Interviewer: A tryptophan stands out on a helical stretch of our target, a DUF5004 domain-containing protein from Butyricimonas. The binder is an antibody Fv, and numbering is sequential along each chain.

Target: MKYIYTLFLVIMAFWGCQDVKIGCLDVNNAEYMPDTMLVRKELGVIQDDWNIVRQDRMRLKVKAPWVTNQIQGVIGTAPIQYSLYDVTATDGGDAEVFKKELKVRGGGILEMPFLPESPNGRYTVSLKVEAEEYSAIIENVFTFVIRQR

Starting design: VH: DVQLQESGPSLVKPSQTLSLTCSVTGDFDDDEFWSWIRKFPGNRLEYMGYVNDKGHTHYNPSLKSRISITRDTSKNQYYLDLNSVTTEDTATYYCANDDFDYWGQGTLVTVSA VL: DIVLTQSPATLSVTPGNSVSLSCRASQSVYFFLHWYQQKSHESPRLLIKYIKKRDSGIPSRFRGRGRGTRFRLSINSVETEDFGMYFCQQLQGDPVTFGGGTKLEIK

Predicted complex (target, then binder):
């Protein structure tokens, strides 16, 4: 009886060491809010939407890039690193041109240039997320729609 | 450089229309937007709206039933009319350009019976 | 309306020391954030536009930073002329809104 408890405690301790990784990473609820960004190559031509009129004037003045919010719902041990996993292009897009222009910043912030060379089209982004001993792929998590107007 | 100057009455009675003029001088772009901003007692700033070079306007939704911003391009003057004022409209009123890097000196308007 | 919350409400500092003023937005304002200084009996003065771009003639001791919903204005080595009110402004949403201000005063 006493040897069984001792053996059980040794097994539990050994089992706990084998099951324990340093840190955590959970991406099950990862999302952007909003999860889509409309990139327009011709700015200042839309006159019937007050937000677009104001925002276009300001973007034109500083040639501001198109920058997303941080990704939400990623839970993990810092530091958490974000990188591009894949881009799927539809509606006439070119994923390889888009990949060359896309920047992935800390916190999963995505950035496209003020005037992208990427063709008009729909670009769906998947991210790789890494913590010290963990990695995960977040598929199809954000969409850029590049349009002339 | 651009110079802006607000002018108008310093005292308005409740239910009347508050009318102010922004006079603009100096070297400014002909596609400028001209805005009105007010500062309440207690340091709260409120954006009121603008008029652009084409005469188009946009107003703060909280004011849109009472506000009118107009212009006279021959005089480089921009006008604020705020209808049906109450004591809660007591504030210092400013005009400013599109980039908000030029402001008038401000004019205090008191609404009191 | 997008609410901008500035903290602290009052900040007392001895000239020569550095300070950081906070502005938090109720939702993302992207790059559409400006900072203003207003001294007693003066109009607002644009300091920083588009988060971090100093307006013409603004000393380099004023620096803006931030992204998304969290922004800061830093003043390195505060000078006596820097005392007054500081406001943040967002231009992302309708209406344009301002923060409640931070008063910078001499300690």
């Amino acid at each position: 009886m006493k040897y069984i408890y001792t053996l059980f405690l040794v097994i539990m301790a050994f089992w706990g060491c084998q099951d324990v990784k340093i840190g955590c990473l959970d991406v099950n609820n990862a999302e952007y809010m909003p999860d889509t960004m409309l990139v327009r190559k011709e700015l200042g031509v839309i006159q019937d939407d007050w937000n677009i009129v104001r925002q276009d004037r300001m973007r034109l003045k500083v040639k501001a890039p198109w920058v997303t919010n941080q990704i939400q719902g990623v839970i993990g041990t810092a530091p958490i690193q974000y990188s591009l996993y894949d881009v799927t292009a539809t509606d006439g897009g070119d994923a390889e041109v888009f990949k060359k222009e896309l920047k992935v910043r800390g916190g999963g912030i995505l950035e496209m240039p003020f005037l992208p060379e990427s063709p008009n089209g729909r670009y769906t982004v998947s991210l790789k997320v890494e913590a010290e001993e963990y990695s995960a792929i977040i598929e199809n998590v954000f969409t850029f729609v590049i349009r002339q107007r | 450089d651009v110079q802006l100057q607000e002018s108008g009455p310093s005292l308005v009675k409740p239910s009347q229309t508050l009318s102010l003029t922004c006079s603009v001088t100096g070297d400014f772009d002909d596609d400028e937007f001209w805005s009105w901003i007010r500062k309440f007692p207690g340091n709260r700033l409120e954006y009121m709206g603008y008029v652009n070079d084409k005469g188009h306007t946009h107003y703060n939704p909280s004011l849109k039933s009472r506000i009118s911003i107009t212009r006279d391009t021959s005089k480089n003057q921009y006008y604020l009319d705020l209808n049906s004022v109450t004591t809660e409209d007591t504030a210092t009123y400013y005009c400013a350009n599109d980039d908000f890097d030029y402001w008038g000196q401000g004019t205090l308007v008191t609404v009191s019976a | 309306d997008i609410v901008l919350t500035q903290s602290p409400a009052t900040l007392s500092v001895t000239p020569g020391n550095s300070v950081s003023l906070s502005c938090r937005a109720s939702q993302s304002v992207y790059f559409f954030l400006h900072w203003y200084q207003q001294k007693s009996h003066e109009s607002p003065r644009l300091l920083i536009k588009y988060i971090k771009k100093r307006d013409s003639g603004i000393p380099s001791r004023f620096r803006g930073r931030g992204r998304g919903t969290r922004f800061r204005l830093s003043i390195n080595s505060v000078e006596t002329e820097d005392f007054g009110m500081y406001f943040c402004q967002q231009l992302q949403g309708d209406p344009v809104t301002f923060g409640g201000g931070t008063k910078l005063e001499i300690k």

What does the antibody touch?

Designer: Its heavy chain meets that tryptophan, target W50, along with V53, R57 and K61. Its light chain covers more of the helix and reaches target A64, N69 and I109. Every structure and outcome here is computed, not measured.

Interviewer: Suppose the starting design acquires heavy H58K in CDR-H2 and light F31Y in CDR-L1. Which way does binding move?

Designer: Sharply downward, the prediction says, so neither is kept. Heavy H58 rests against target W50, and light F31 against target R59 and A64. The variant has no reliable pose, and this step cannot separate the substitutions.

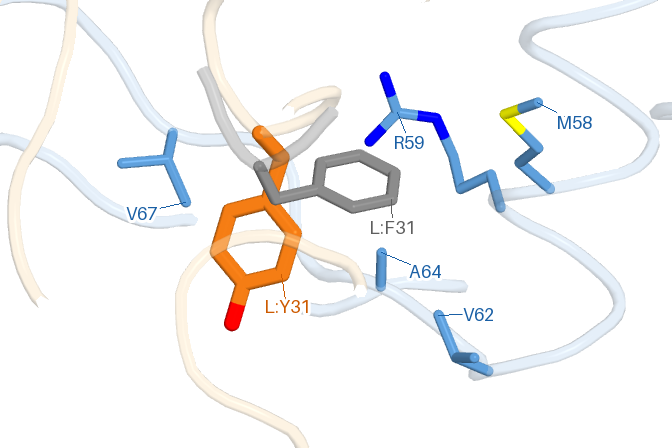
Light F31Y is shown near target M58, R59, V62, A64 and V67, with the old side chain gray, the new one orange and target residues blue. Here and below, any dashes link polar atoms that lie close in one sampled model; the discussion ignores those that don't recur across predictions.

Interviewer: Would you expect heavy D98E, in CDR-H3, to bind less well than the running best?

Designer: No, better binding is expected, and it carries forward. Aspartate forms salt bridges with target R57 and K61. Glutamate keeps them and also packs against R57, while light L91 gains packing on target R54. The extra methylene plausibly lets the same charge fit more snugly.

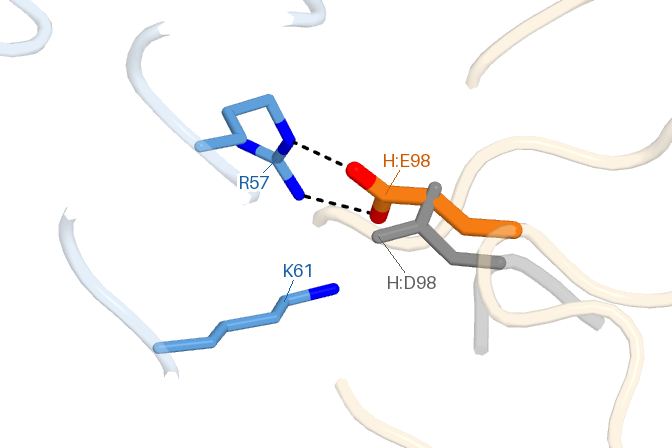
Heavy D98E is shown with target R57 and K61.

Interviewer: How would you classify binding with light Y30Q and F32L, both in CDR-L1?

Designer: Decreased, as modelled, so both are dropped. Light Y30 lies against target N69, whereas glutamine only grazes target M37, R59 and V67. Light F32 covers target Q55 and M58, while leucine retains just M58. Packing shifts elsewhere too. The aromatic rings may cover this surface better, though neither substitution can be blamed alone.

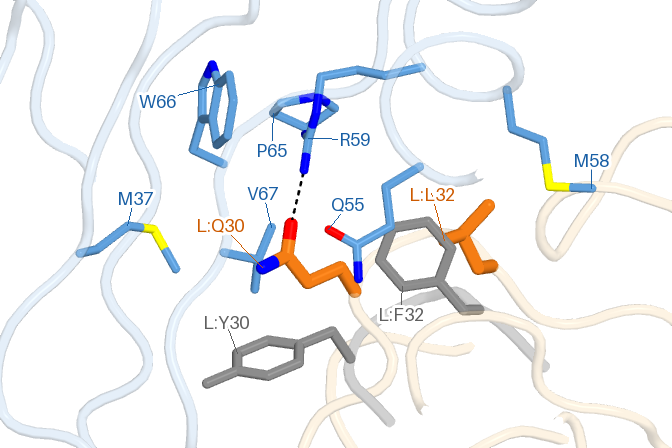
Light Y30Q and F32L are shown with target residues including M37, Q55, M58, R59 and V67.

Interviewer: Briefly, what do light Y50H in CDR-L2 and light G93P in CDR-L3 do to binding?

Designer: They are predicted to erode it severely, and the running best stands. Light Y50 sits on the hydrophobic target residues M58 and V62, and the backbone of light G93 hydrogen-bonds to target R54. No dependable pose emerges afterward. A smaller, more polar ring or a proline-constrained loop could each be responsible.

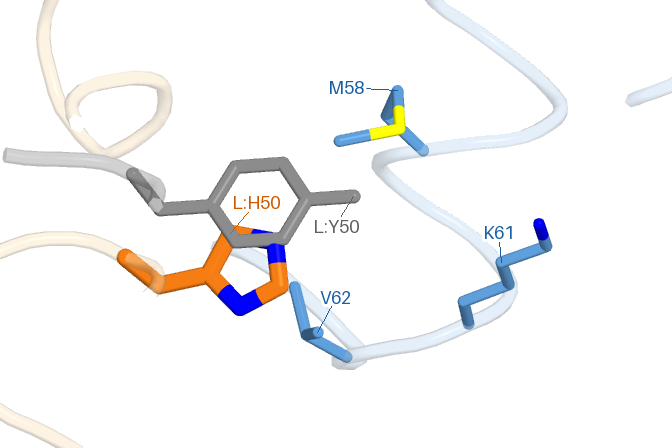
Light Y50H is shown with target M58, K61 and V62.

Interviewer: If the running best acquires heavy F33S in CDR-H1, where does binding go?

Designer: Downward in the prediction, so phenylalanine stays. Its ring lies against target V53 and R57, while serine makes no lasting contact. Heavy D31 also loses its hydrogen bond and salt bridge to R57, and heavy E98 its bridge to target K61, although heavy D99 gains one to R57. The ring seems to help organize the surrounding charges.

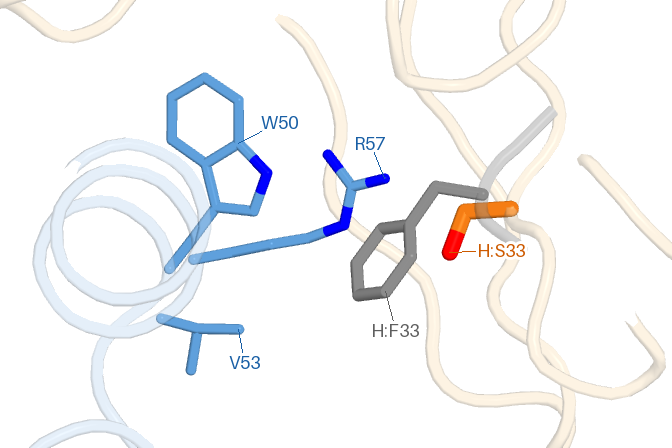
Heavy F33S is shown with target W50, V53 and R57.

Interviewer: Is weaker binding predicted for light L91Y in CDR-L3?

Designer: Yes, much weaker binding is predicted, so leucine remains. It nestles against target R54 and M58, and its backbone hydrogen-bonds to R54. With tyrosine, the complex cannot be placed confidently. My inference is that the ring is too bulky here.

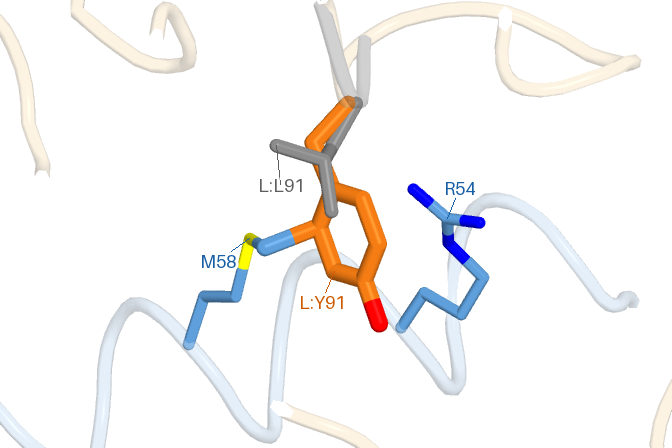
Light L91Y is shown with target R54 and M58.

Interviewer: Is binding increased, decreased or unchanged with light Y30H in CDR-L1?

Designer: The computed binding decreases, and tyrosine is retained. Histidine trades packing on target N69 for a hydrogen bond to the backbone of target V67. Light F31 gains contact with target V62, but light L91 loses its packing on target R54, and light Q92 its hydrogen bond to target Q55. Light R67 also ends up near target R105, positive beside positive. The new bond apparently cannot repay those costs.

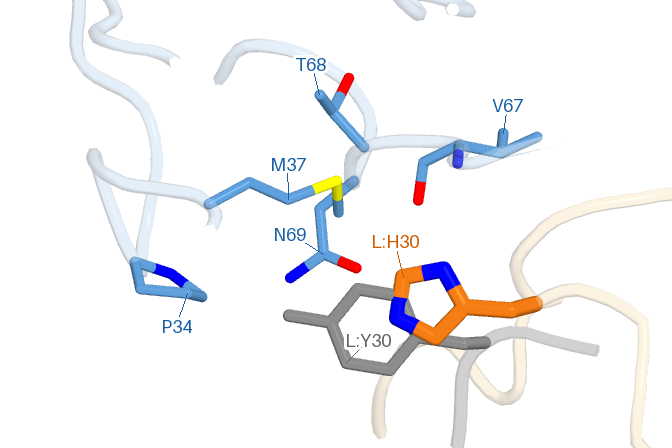
Light Y30H is shown with target P34, M37, V67, T68 and N69.

Interviewer: How does heavy D31Q in CDR-H1 affect binding?

Designer: It leaves predicted binding about as is, so the running best keeps aspartate. Glutamine preserves the backbone hydrogen bond to target R57 but gives up the salt bridge, and heavy E98 stops packing on R57. This particular charge therefore looks dispensable.

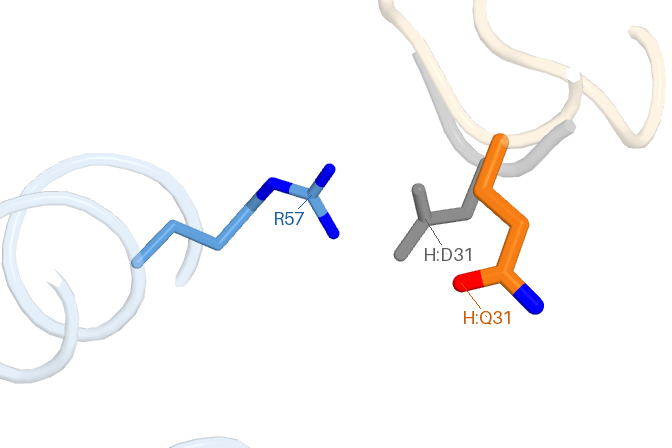
Heavy D31Q is shown with target R57.

Interviewer: Suppose the running best takes light F31Y by itself. Which direction then?

Designer: Steeply downward, by prediction, and it is discarded. Phenylalanine contacts target R59 and A64. Tyrosine keeps A64 but leaves R59 for target P65 and V67, and light L91 loses its packing on target R54. The added hydroxyl may force the ring out of its niche. This could account for the earlier paired result, leaving the effect of heavy H58K unknown.

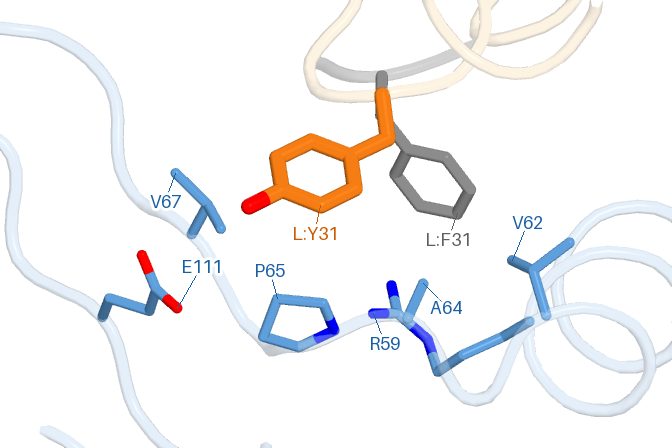
Light F31Y is shown with target R59, V62, A64, P65, V67 and E111.

Interviewer: Should we expect light G93Y, in CDR-L3, to bind less well?

Designer: Yes, far weaker binding is expected, so it is not adopted. Glycine's backbone hydrogen bond to target R54 disappears, and tyrosine merely brushes target N51 and R54. A large ring probably fits this part of the loop poorly.

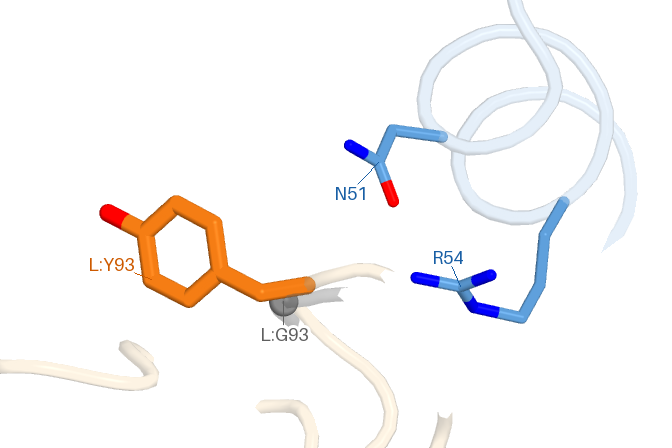
Light G93Y is shown with target N51 and R54.

Interviewer: How do you classify binding with heavy D31I in CDR-H1?

Designer: Greatly decreased in the model, so aspartate stays. It offers target R57 a salt bridge and a backbone hydrogen bond, while the isoleucine variant has no trustworthy pose. Since glutamine is tolerated, lost charge alone is an unlikely cause. A branched, hydrophobic side chain may disturb this polar spot.

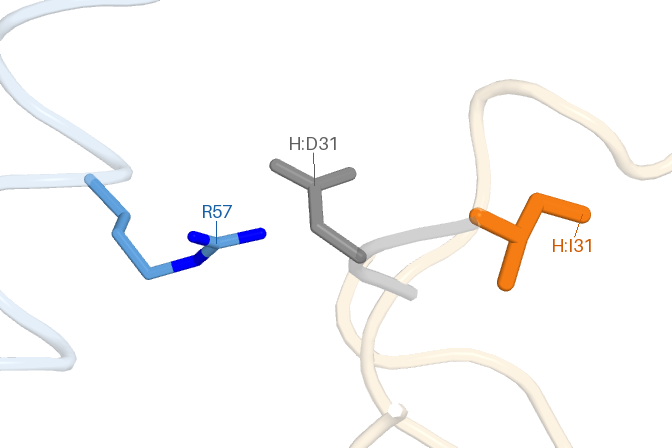
Heavy D31I is shown with target R57, with the variant laid onto the earlier design's pose.

Interviewer: What does heavy K54D, in CDR-H2, do to binding?

Designer: It boosts predicted binding and joins the running best. Neither lysine nor aspartate touches the target consistently, so contacts don't explain the gain. Swapping positive for negative might suit the target's arginine-rich helix from a distance.

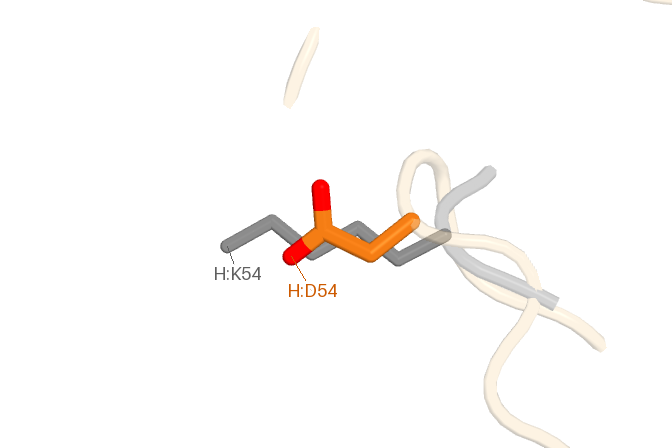
Heavy K54D is shown, with no target residue close enough to be drawn.

Interviewer: If the running best acquires light Q92F and G93S in CDR-L3, which way does binding move?

Designer: Upward, according to the prediction, and both carry forward. Light F92 keeps glutamine's backbone hydrogen bonds to target R54 and Q55 and adds packing against Q55. Light S93 loses glycine's bond to R54 and only skims target N51 and R54. Meanwhile, light Y30 gains a hydrogen bond to target N69. The added packing may help, and serine may be small enough for the loop, but the credit belongs to the pair.

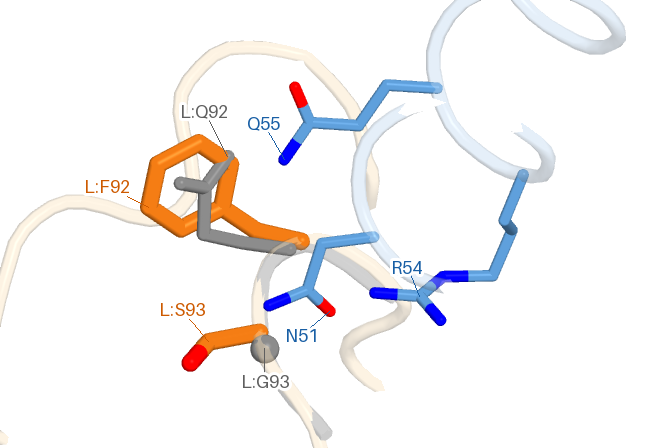
Light Q92F and G93S are shown with target N51, R54 and Q55.

Interviewer: Is weaker binding expected with heavy Y50F in CDR-H2?

Designer: No, comparable binding is predicted, and tyrosine stays. Either ring rests against target W50, which suggests that the hydroxyl contributes little here.

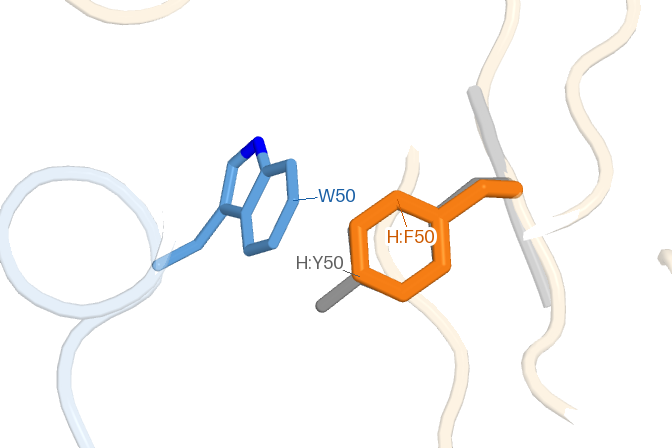
Heavy Y50F is shown with target W50.

Interviewer: Which design comes out best overall?

Designer: The one carrying heavy D98E and K54D with light Q92F and G93S. It is predicted to bind far better than the start, and its interface is modelled with confidence.

Final design: VH: DVQLQESGPSLVKPSQTLSLTCSVTGDFDDDEFWSWIRKFPGNRLEYMGYVNDDGHTHYNPSLKSRISITRDTSKNQYYLDLNSVTTEDTATYYCANEDFDYWGQGTLVTVSA VL: DIVLTQSPATLSVTPGNSVSLSCRASQSVYFFLHWYQQKSHESPRLLIKYIKKRDSGIPSRFRGRGRGTRFRLSINSVETEDFGMYFCQQLFSDPVTFGGGTKLEIK

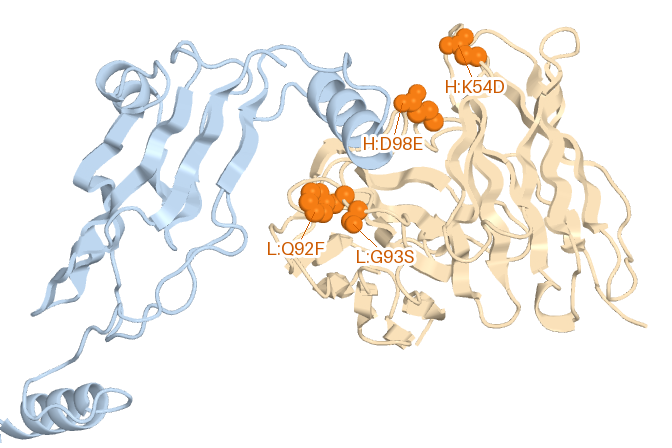
The whole final complex is shown with the target pale blue, the binder pale orange and side chains that differ from the start as orange spheres.

Interviewer: So what does this target want from a binder?

Designer: The predictions favor acidic side chains facing target R57 and K61. Glutamate is preferred to aspartate at heavy 98, with heavy D99 also pairing with K61. Heavy 31 accepts aspartate or glutamine, and aspartate beats lysine at heavy 54, away from direct contact.

Around those charges, they favor aromatic and hydrophobic packing. Heavy F33 lies against target R57, while heavy H58 and either tyrosine or phenylalanine at heavy 50 meet target W50. Light F32, Y50 and L91 gather around target M58, light F31 fits against target R59 and A64, and light Y30 meets target N69. The backbone of light 91 and 92 holds target R54 and Q55, with light F92 and S93 favored together.

They argue against serine at heavy 33, isoleucine at heavy 31, histidine at light 30, and tyrosine at light 31, 91 or 93. Even a conservative substitution has to be judged in its own setting: a hydroxyl that hardly matters at heavy 50 is predicted to be very costly at light 31.